# Redesigning a minibinder for the RCK domain of YpAngola_A3793

The target is the RCK C-terminal domain of YpAngola_A3793, a putative transport protein from Yersinia pestis bv. Antiqua: AFDSSYGQNRELLQTMNVAVRNPNLHGLSVQDVPLLNSDEVVCSRLKRGDLLMVPMPATVIEIGDYLHLVGQRDALEKVRLVVGE

The starting design is a 65-residue helical minibinder: NEEEAAAALFTGAPEDEATIKRIARMLAKQGLNAEEIFDQIKHFMPESQYEEARRIIEEYIRENQ

Modelled complex:
Amino acid sequence: AFDSSYGQNRELLQTMNVAVRNPNLHGLSVQDVPLLNSDEVVCSRLKRGDLLMVPMPATVIEIGDYLHLVGQRDALEKVRLVVGE
Amino acid sequence: NEEEAAAALFTGAPEDEATIKRIARMLAKQGLNAEEIFDQIKHFMPESQYEEARRIIEEYIRENQ
């Protein structure tokens, strides 16, 4: 059995703000990008110009959108690399 | 710059109820109870929302246990 886990601070939720710069995501909905809807990441807000919204699964992503993400560090980093940076 | 301005707009804003439930689901799957979940997410919301967030988390746990 695997029981050598130590008190790593695994419950640290973090936030990250990511600009959508990957052109392959332009025109896809949030539900089409599983990394944004996993059990490891929540996209809590989407900013498009001056509009701030709570994205729905059908919300279409555009280049230049700014996403507010909540989740664990490793998962957030994967999303950032795919989405924009 | 726009990225810093966007971050400022997100900071301290109340979280949407659906978002709180998704985070609660995420942490409950890791074994956290309602109080532990609240302790993790309170840092992402204003104190004025704390009572609402507690209620949302407790209802989620009760409904999904």

The site spans the target's strands and nearby loops. The binder's first helix sets Phe10 among target Asn17, Arg45, Lys47, Leu52 and His68. Its second and third helices cover target Leu13, Val42 and Val70, beside the acidic Asp39 and Glu40.

All structures and outcomes here are a model's predictions, plausible but never measured. Every substitution is in the binder, and each trial builds on the running best.

## Trial 1: alanine 6 to glutamate, phenylalanine 10 to tyrosine, aspartate 16 to tyrosine, glutamine 30 to threonine

This variant is predicted to bind worse than the start. Binder Ala6, Phe10 and Asp16 all touch the target beforehand, but the variant cannot be placed reliably, so the cause is unclear.

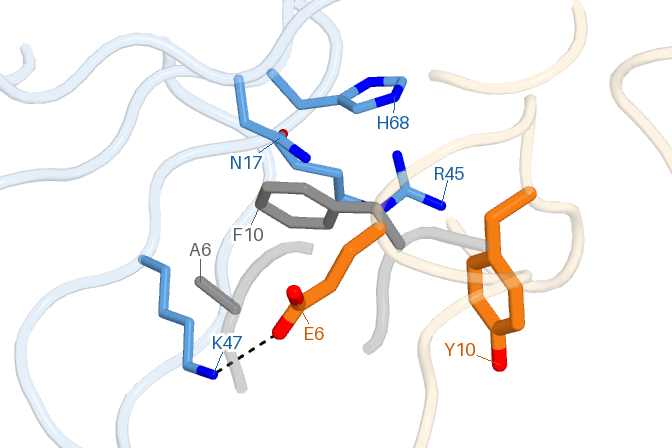
Phenylalanine 10 to tyrosine and alanine 6 to glutamate (old gray, new orange), with the old binder overlaid on the new pose and target Asn17, Arg45, Lys47 and His68 in blue. The close-ups each come from a single predicted structure, whose polar contacts are dashed; only those that persist from model to model count as bonds in the text.

## Trial 2: alanine 6 to leucine, aspartate 16 to serine

The pair is predicted to be harmless but no help, and is dropped. In helix 1, the larger Leu6 keeps target Tyr66 and reaches Asn17, while the binder's Ser16 still meets target Val54. Lost packing at binder Met26 and Leu27 may offset the gain.

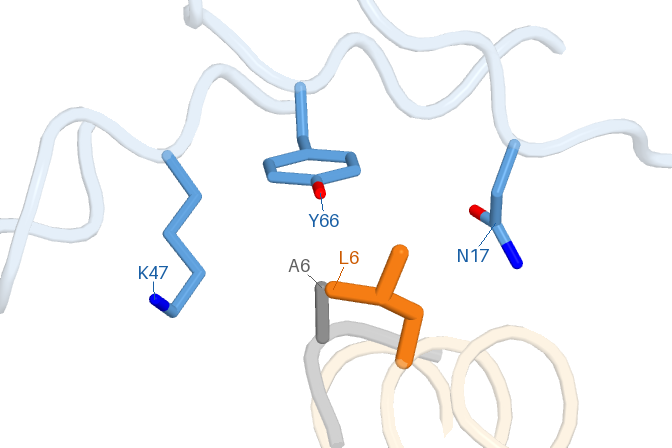
Alanine 6 to leucine, beside target Asn17, Lys47 and Tyr66.

## Trial 3: glutamate 3 to aspartate, phenylalanine 10 to glutamine, arginine 22 to threonine, glutamine 30 to asparagine

By the score, this design is inferior. It gives up the binder's Phe10 ring and Arg22, which hydrogen-bonds to the backbone of target Val41. Either loss could matter, but no dependable pose emerges to show which.

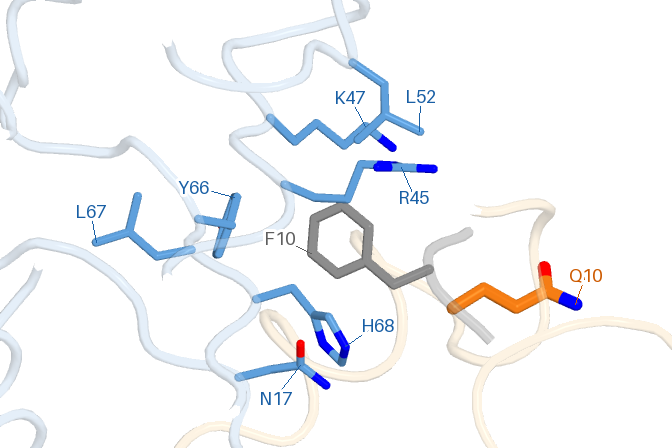
Phenylalanine 10 to glutamine, among target Asn17, Arg45, Lys47, Leu52 and His68.

## Trial 4: phenylalanine 10 to glutamate, glutamine 40 to asparagine

The result is about level by the score, so the start stays. A charge replaces the binder's well-packed ring and the binding arrangement becomes uncertain, making the tie weak evidence that glutamate fits.

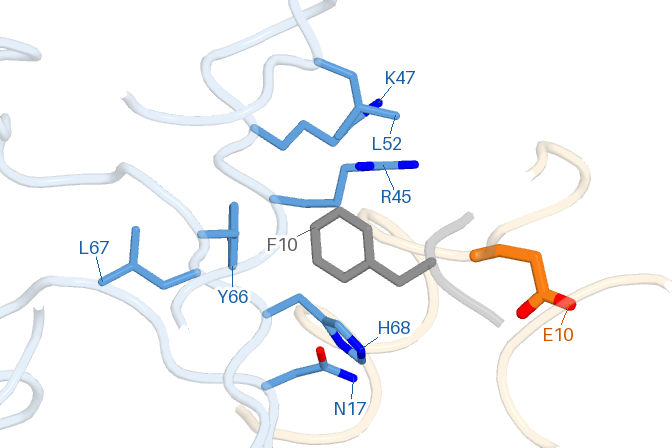
Phenylalanine 10 to glutamate, near target Arg45, Lys47, Leu52 and His68.

## Trial 5: alanine 7 to glutamate, phenylalanine 10 to leucine, glutamate 15 to leucine, glutamine 30 to asparagine

Predicted binding is about the same, and nothing is kept. Binder Leu10 retains most of the ring's partners, though not target Lys47, suggesting that another hydrophobic side chain can serve. Binder Leu15 settles against target Arg45, but helix 1 loses packing at positions 6 and 9.

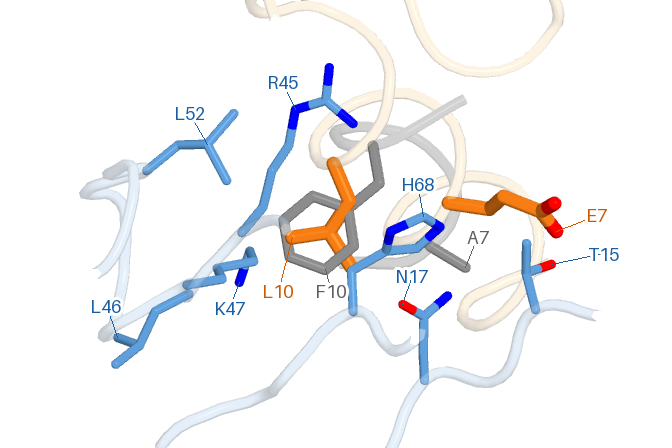
Phenylalanine 10 to leucine and alanine 7 to glutamate, with target Thr15, Asn17, Arg45, Leu52 and His68.

## Trial 6: phenylalanine 10 to tyrosine, threonine 19 to serine, leucine 27 to valine

By the model, this variant is about as likely to bind as the start, which stays. It adds a hydroxyl to the ring and shortens helix 2 side chains that rested on target Ser44 and Leu13. Its placement is too uncertain to interpret.

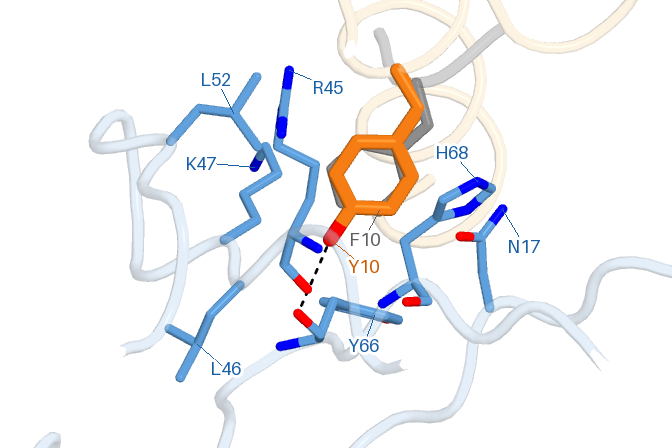
Phenylalanine 10 to tyrosine, amid target Asn17, Arg45, Lys47, Leu52 and His68.

## Trial 7: alanine 7 to leucine, proline 14 to tryptophan, methionine 26 to valine, glutamine 40 to arginine

This is expected to be a weaker binder. Met26 in helix 2 lies across target Asp39, Glu40 and Gly71, and valine may lack that reach. Without a trustworthy pose, however, no substitution can be singled out.

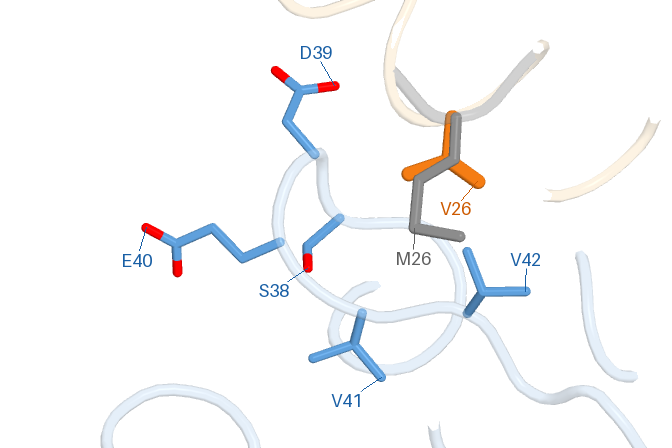
Methionine 26 to valine near target Ser38 through Val42, with the old binder overlaid on the new pose.

## Trial 8: alanine 6 to glutamate, alanine 7 to glutamate, leucine 9 to alanine, glycine 12 to glutamate

The set is predicted to be neutral and is not kept. Binder Glu6 forms a salt bridge with target Lys47, and binder Glu7 hydrogen-bonds to target Thr15, Asn17 and His68. The cost of stripping water from these charges, plus lost packing at binder position 9, may cancel the benefit.

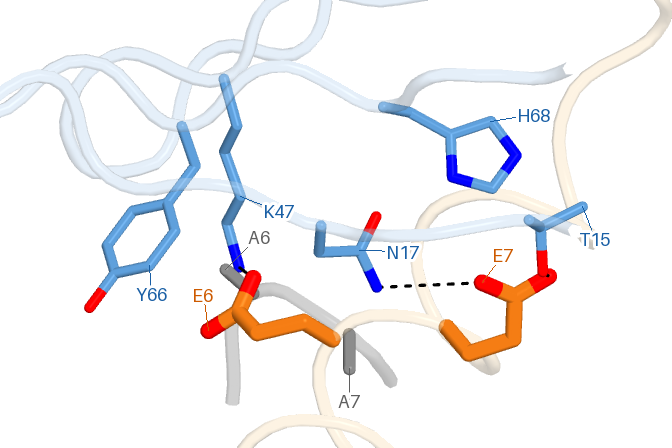
Alanines 6 and 7 to glutamate, with target Thr15, Asn17, Lys47, Tyr66 and His68.

## Trial 9: alanine 6 to valine, arginine 22 to phenylalanine, phenylalanine 44 to glutamate

By the score this is roughly a tie, leaving the start in place. Binder Phe22 trades a hydrogen bond for wider packing. In helix 3, Glu44 bonds to target His68 but gives up Leu13, Thr15 and Val70. These exchanges may balance out.

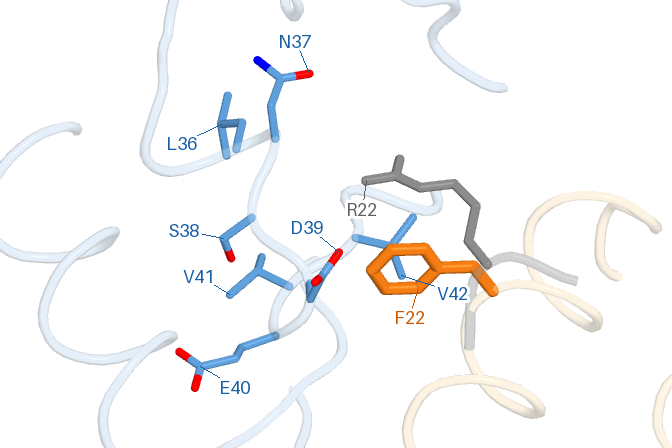
Arginine 22 to phenylalanine, alongside target Leu36 through Val42.

## Trial 10: glutamate 15 to leucine, glutamine 30 to lysine

This design is predicted to bind far better and becomes the running best. In the binder's loop, Leu15 lies against target Arg45, which glutamate only grazed, plausibly using arginine's nonpolar stem. Binder Lys30 merely brushes target Glu11, while helix 1 gains contacts with target Lys47 and Leu52. Leucine 15 also appears in the neutral trial 5, so neither substitution earns sole credit.

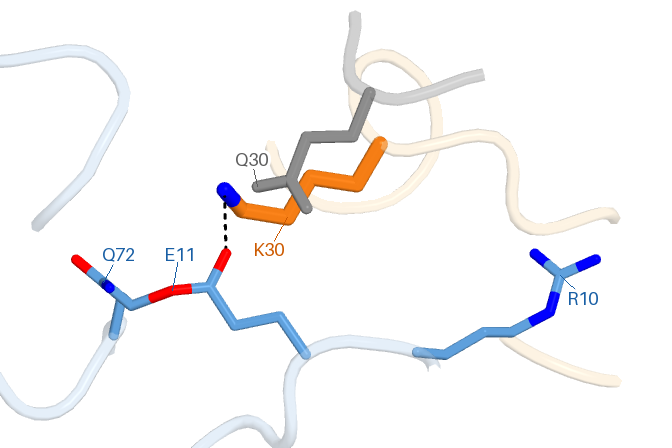
Glutamine 30 to lysine, near target Arg10, Glu11 and Gln72.

## Trial 11: leucine 9 to isoleucine, threonine 19 to asparagine, phenylalanine 44 to leucine

Together these are predicted to be harmful, and they are discarded. Binder Asn19 gains a hydrogen bond to the backbone of target Ser44. However, binder Leu44 no longer reaches target Leu13, and binder Glu2 loses its salt bridge to target Lys47. The losses may outweigh the gains.

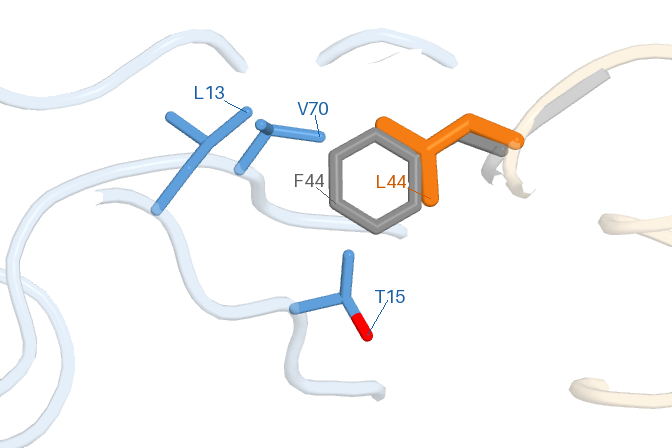
Phenylalanine 44 to leucine, with target Leu13, Thr15 and Val70.

## Trial 12: alanine 6 to methionine, alanine 7 to asparagine, alanine 13 to valine, threonine 19 to serine

A much stronger binder is expected, and all four substitutions carry forward. Binder Met6 packs against target Asn17 and Tyr66, and binder Asn7 hydrogen-bonds to that same Asn17. In the binder's loop, Val13 keeps its backbone bond to target Arg45 and extends to Leu52. The larger side chains probably fill space the alanines left, although binder Ser19 makes less contact than threonine did.

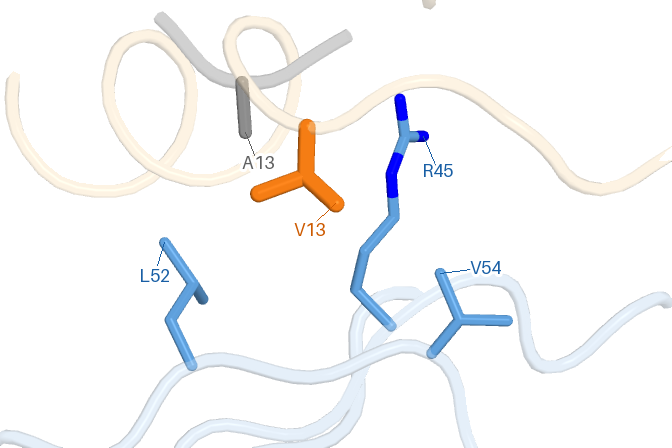
Alanine 13 to valine, beside target Arg45, Leu52 and Val54.

## Trial 13: threonine 11 to asparagine, glutamine 40 to arginine, phenylalanine 44 to leucine

The variant is more likely to bind, by the model, and becomes the running best. Where glutamine touched target Leu12, the longer Arg40 hydrogen-bonds to target Asn9, including its backbone. Binder Asn11 stays peripheral, and Leu44 again loses target Leu13. The substitutions at 40 and 44 each appear in an earlier losing set, so context seems to matter.

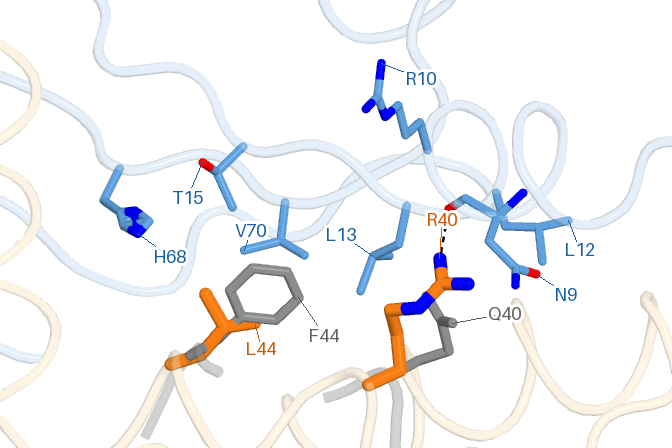
Phenylalanine 44 to leucine and glutamine 40 to arginine, with target Asn9, Leu12, Leu13, Thr15 and Val70.

## Trial 14: methionine 6 to lysine, phenylalanine 10 to aspartate, arginine 22 to leucine

Predicted binding is far worse, and the set is rejected. Charges replace hydrophobic packing residues in helix 1, and leucine cannot reproduce arginine's hydrogen bonds to the backbone of target Ser38 and Val41. Any of these could contribute, since no reliable complex is available to inspect.

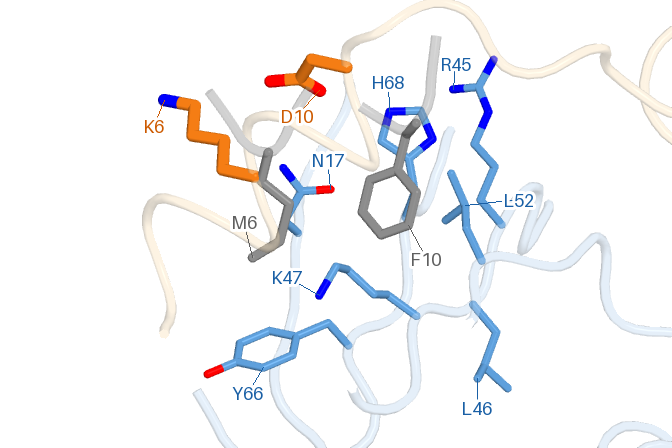
Phenylalanine 10 to aspartate and methionine 6 to lysine, among target Asn17, Arg45, Lys47, Tyr66 and His68.

## The final design

The overall best combines trials 10, 12 and 13: NEEEAMNALFNGVPLDEASIKRIARMLAKKGLNAEEIFDRIKHLMPESQYEEARRIIEEYIRENQ

It is far superior to the start by the score, and its interface is modelled with confidence.

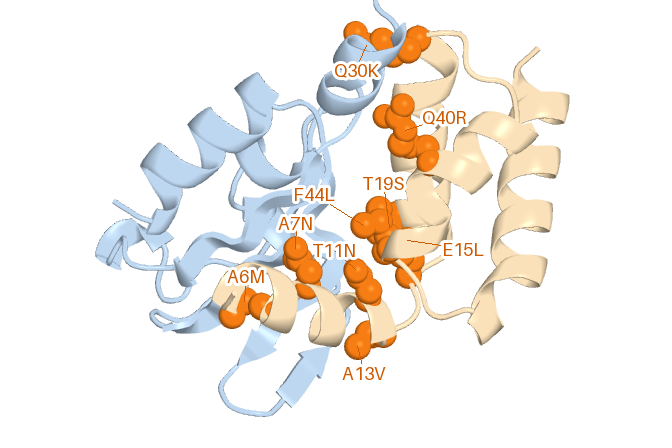
The final complex, with the target pale blue, the binder pale orange and side chains changed from the start as orange spheres.

## What this target wants

The predictions favor a hydrophobic residue at binder position 10, nestled among target Arg45, Lys47, Leu52 and His68. Phenylalanine and leucine both support a defined pose, whereas every variant with a more polar residue there lacks one.

Around that anchor, the favored binder has nonpolar Met6 on target Tyr66, polar Asn7 bonding to target Asn17, and nonpolar Val13 and Leu15 against target Arg45. Hydrophobic binder residues Ile23, Leu27 and Leu44 cover the target's Leu13, Val42 and Val70 patch. Binder arginines 22 and 40 donate hydrogen bonds to the target's backbone, and binder Arg25 pairs with target Asp39.

The predictions argue against polar groups at position 10, and show no net gain from loading helix 1 with glutamates. Because substitutions always come in groups here, these preferences apply to combinations more securely than to any single residue.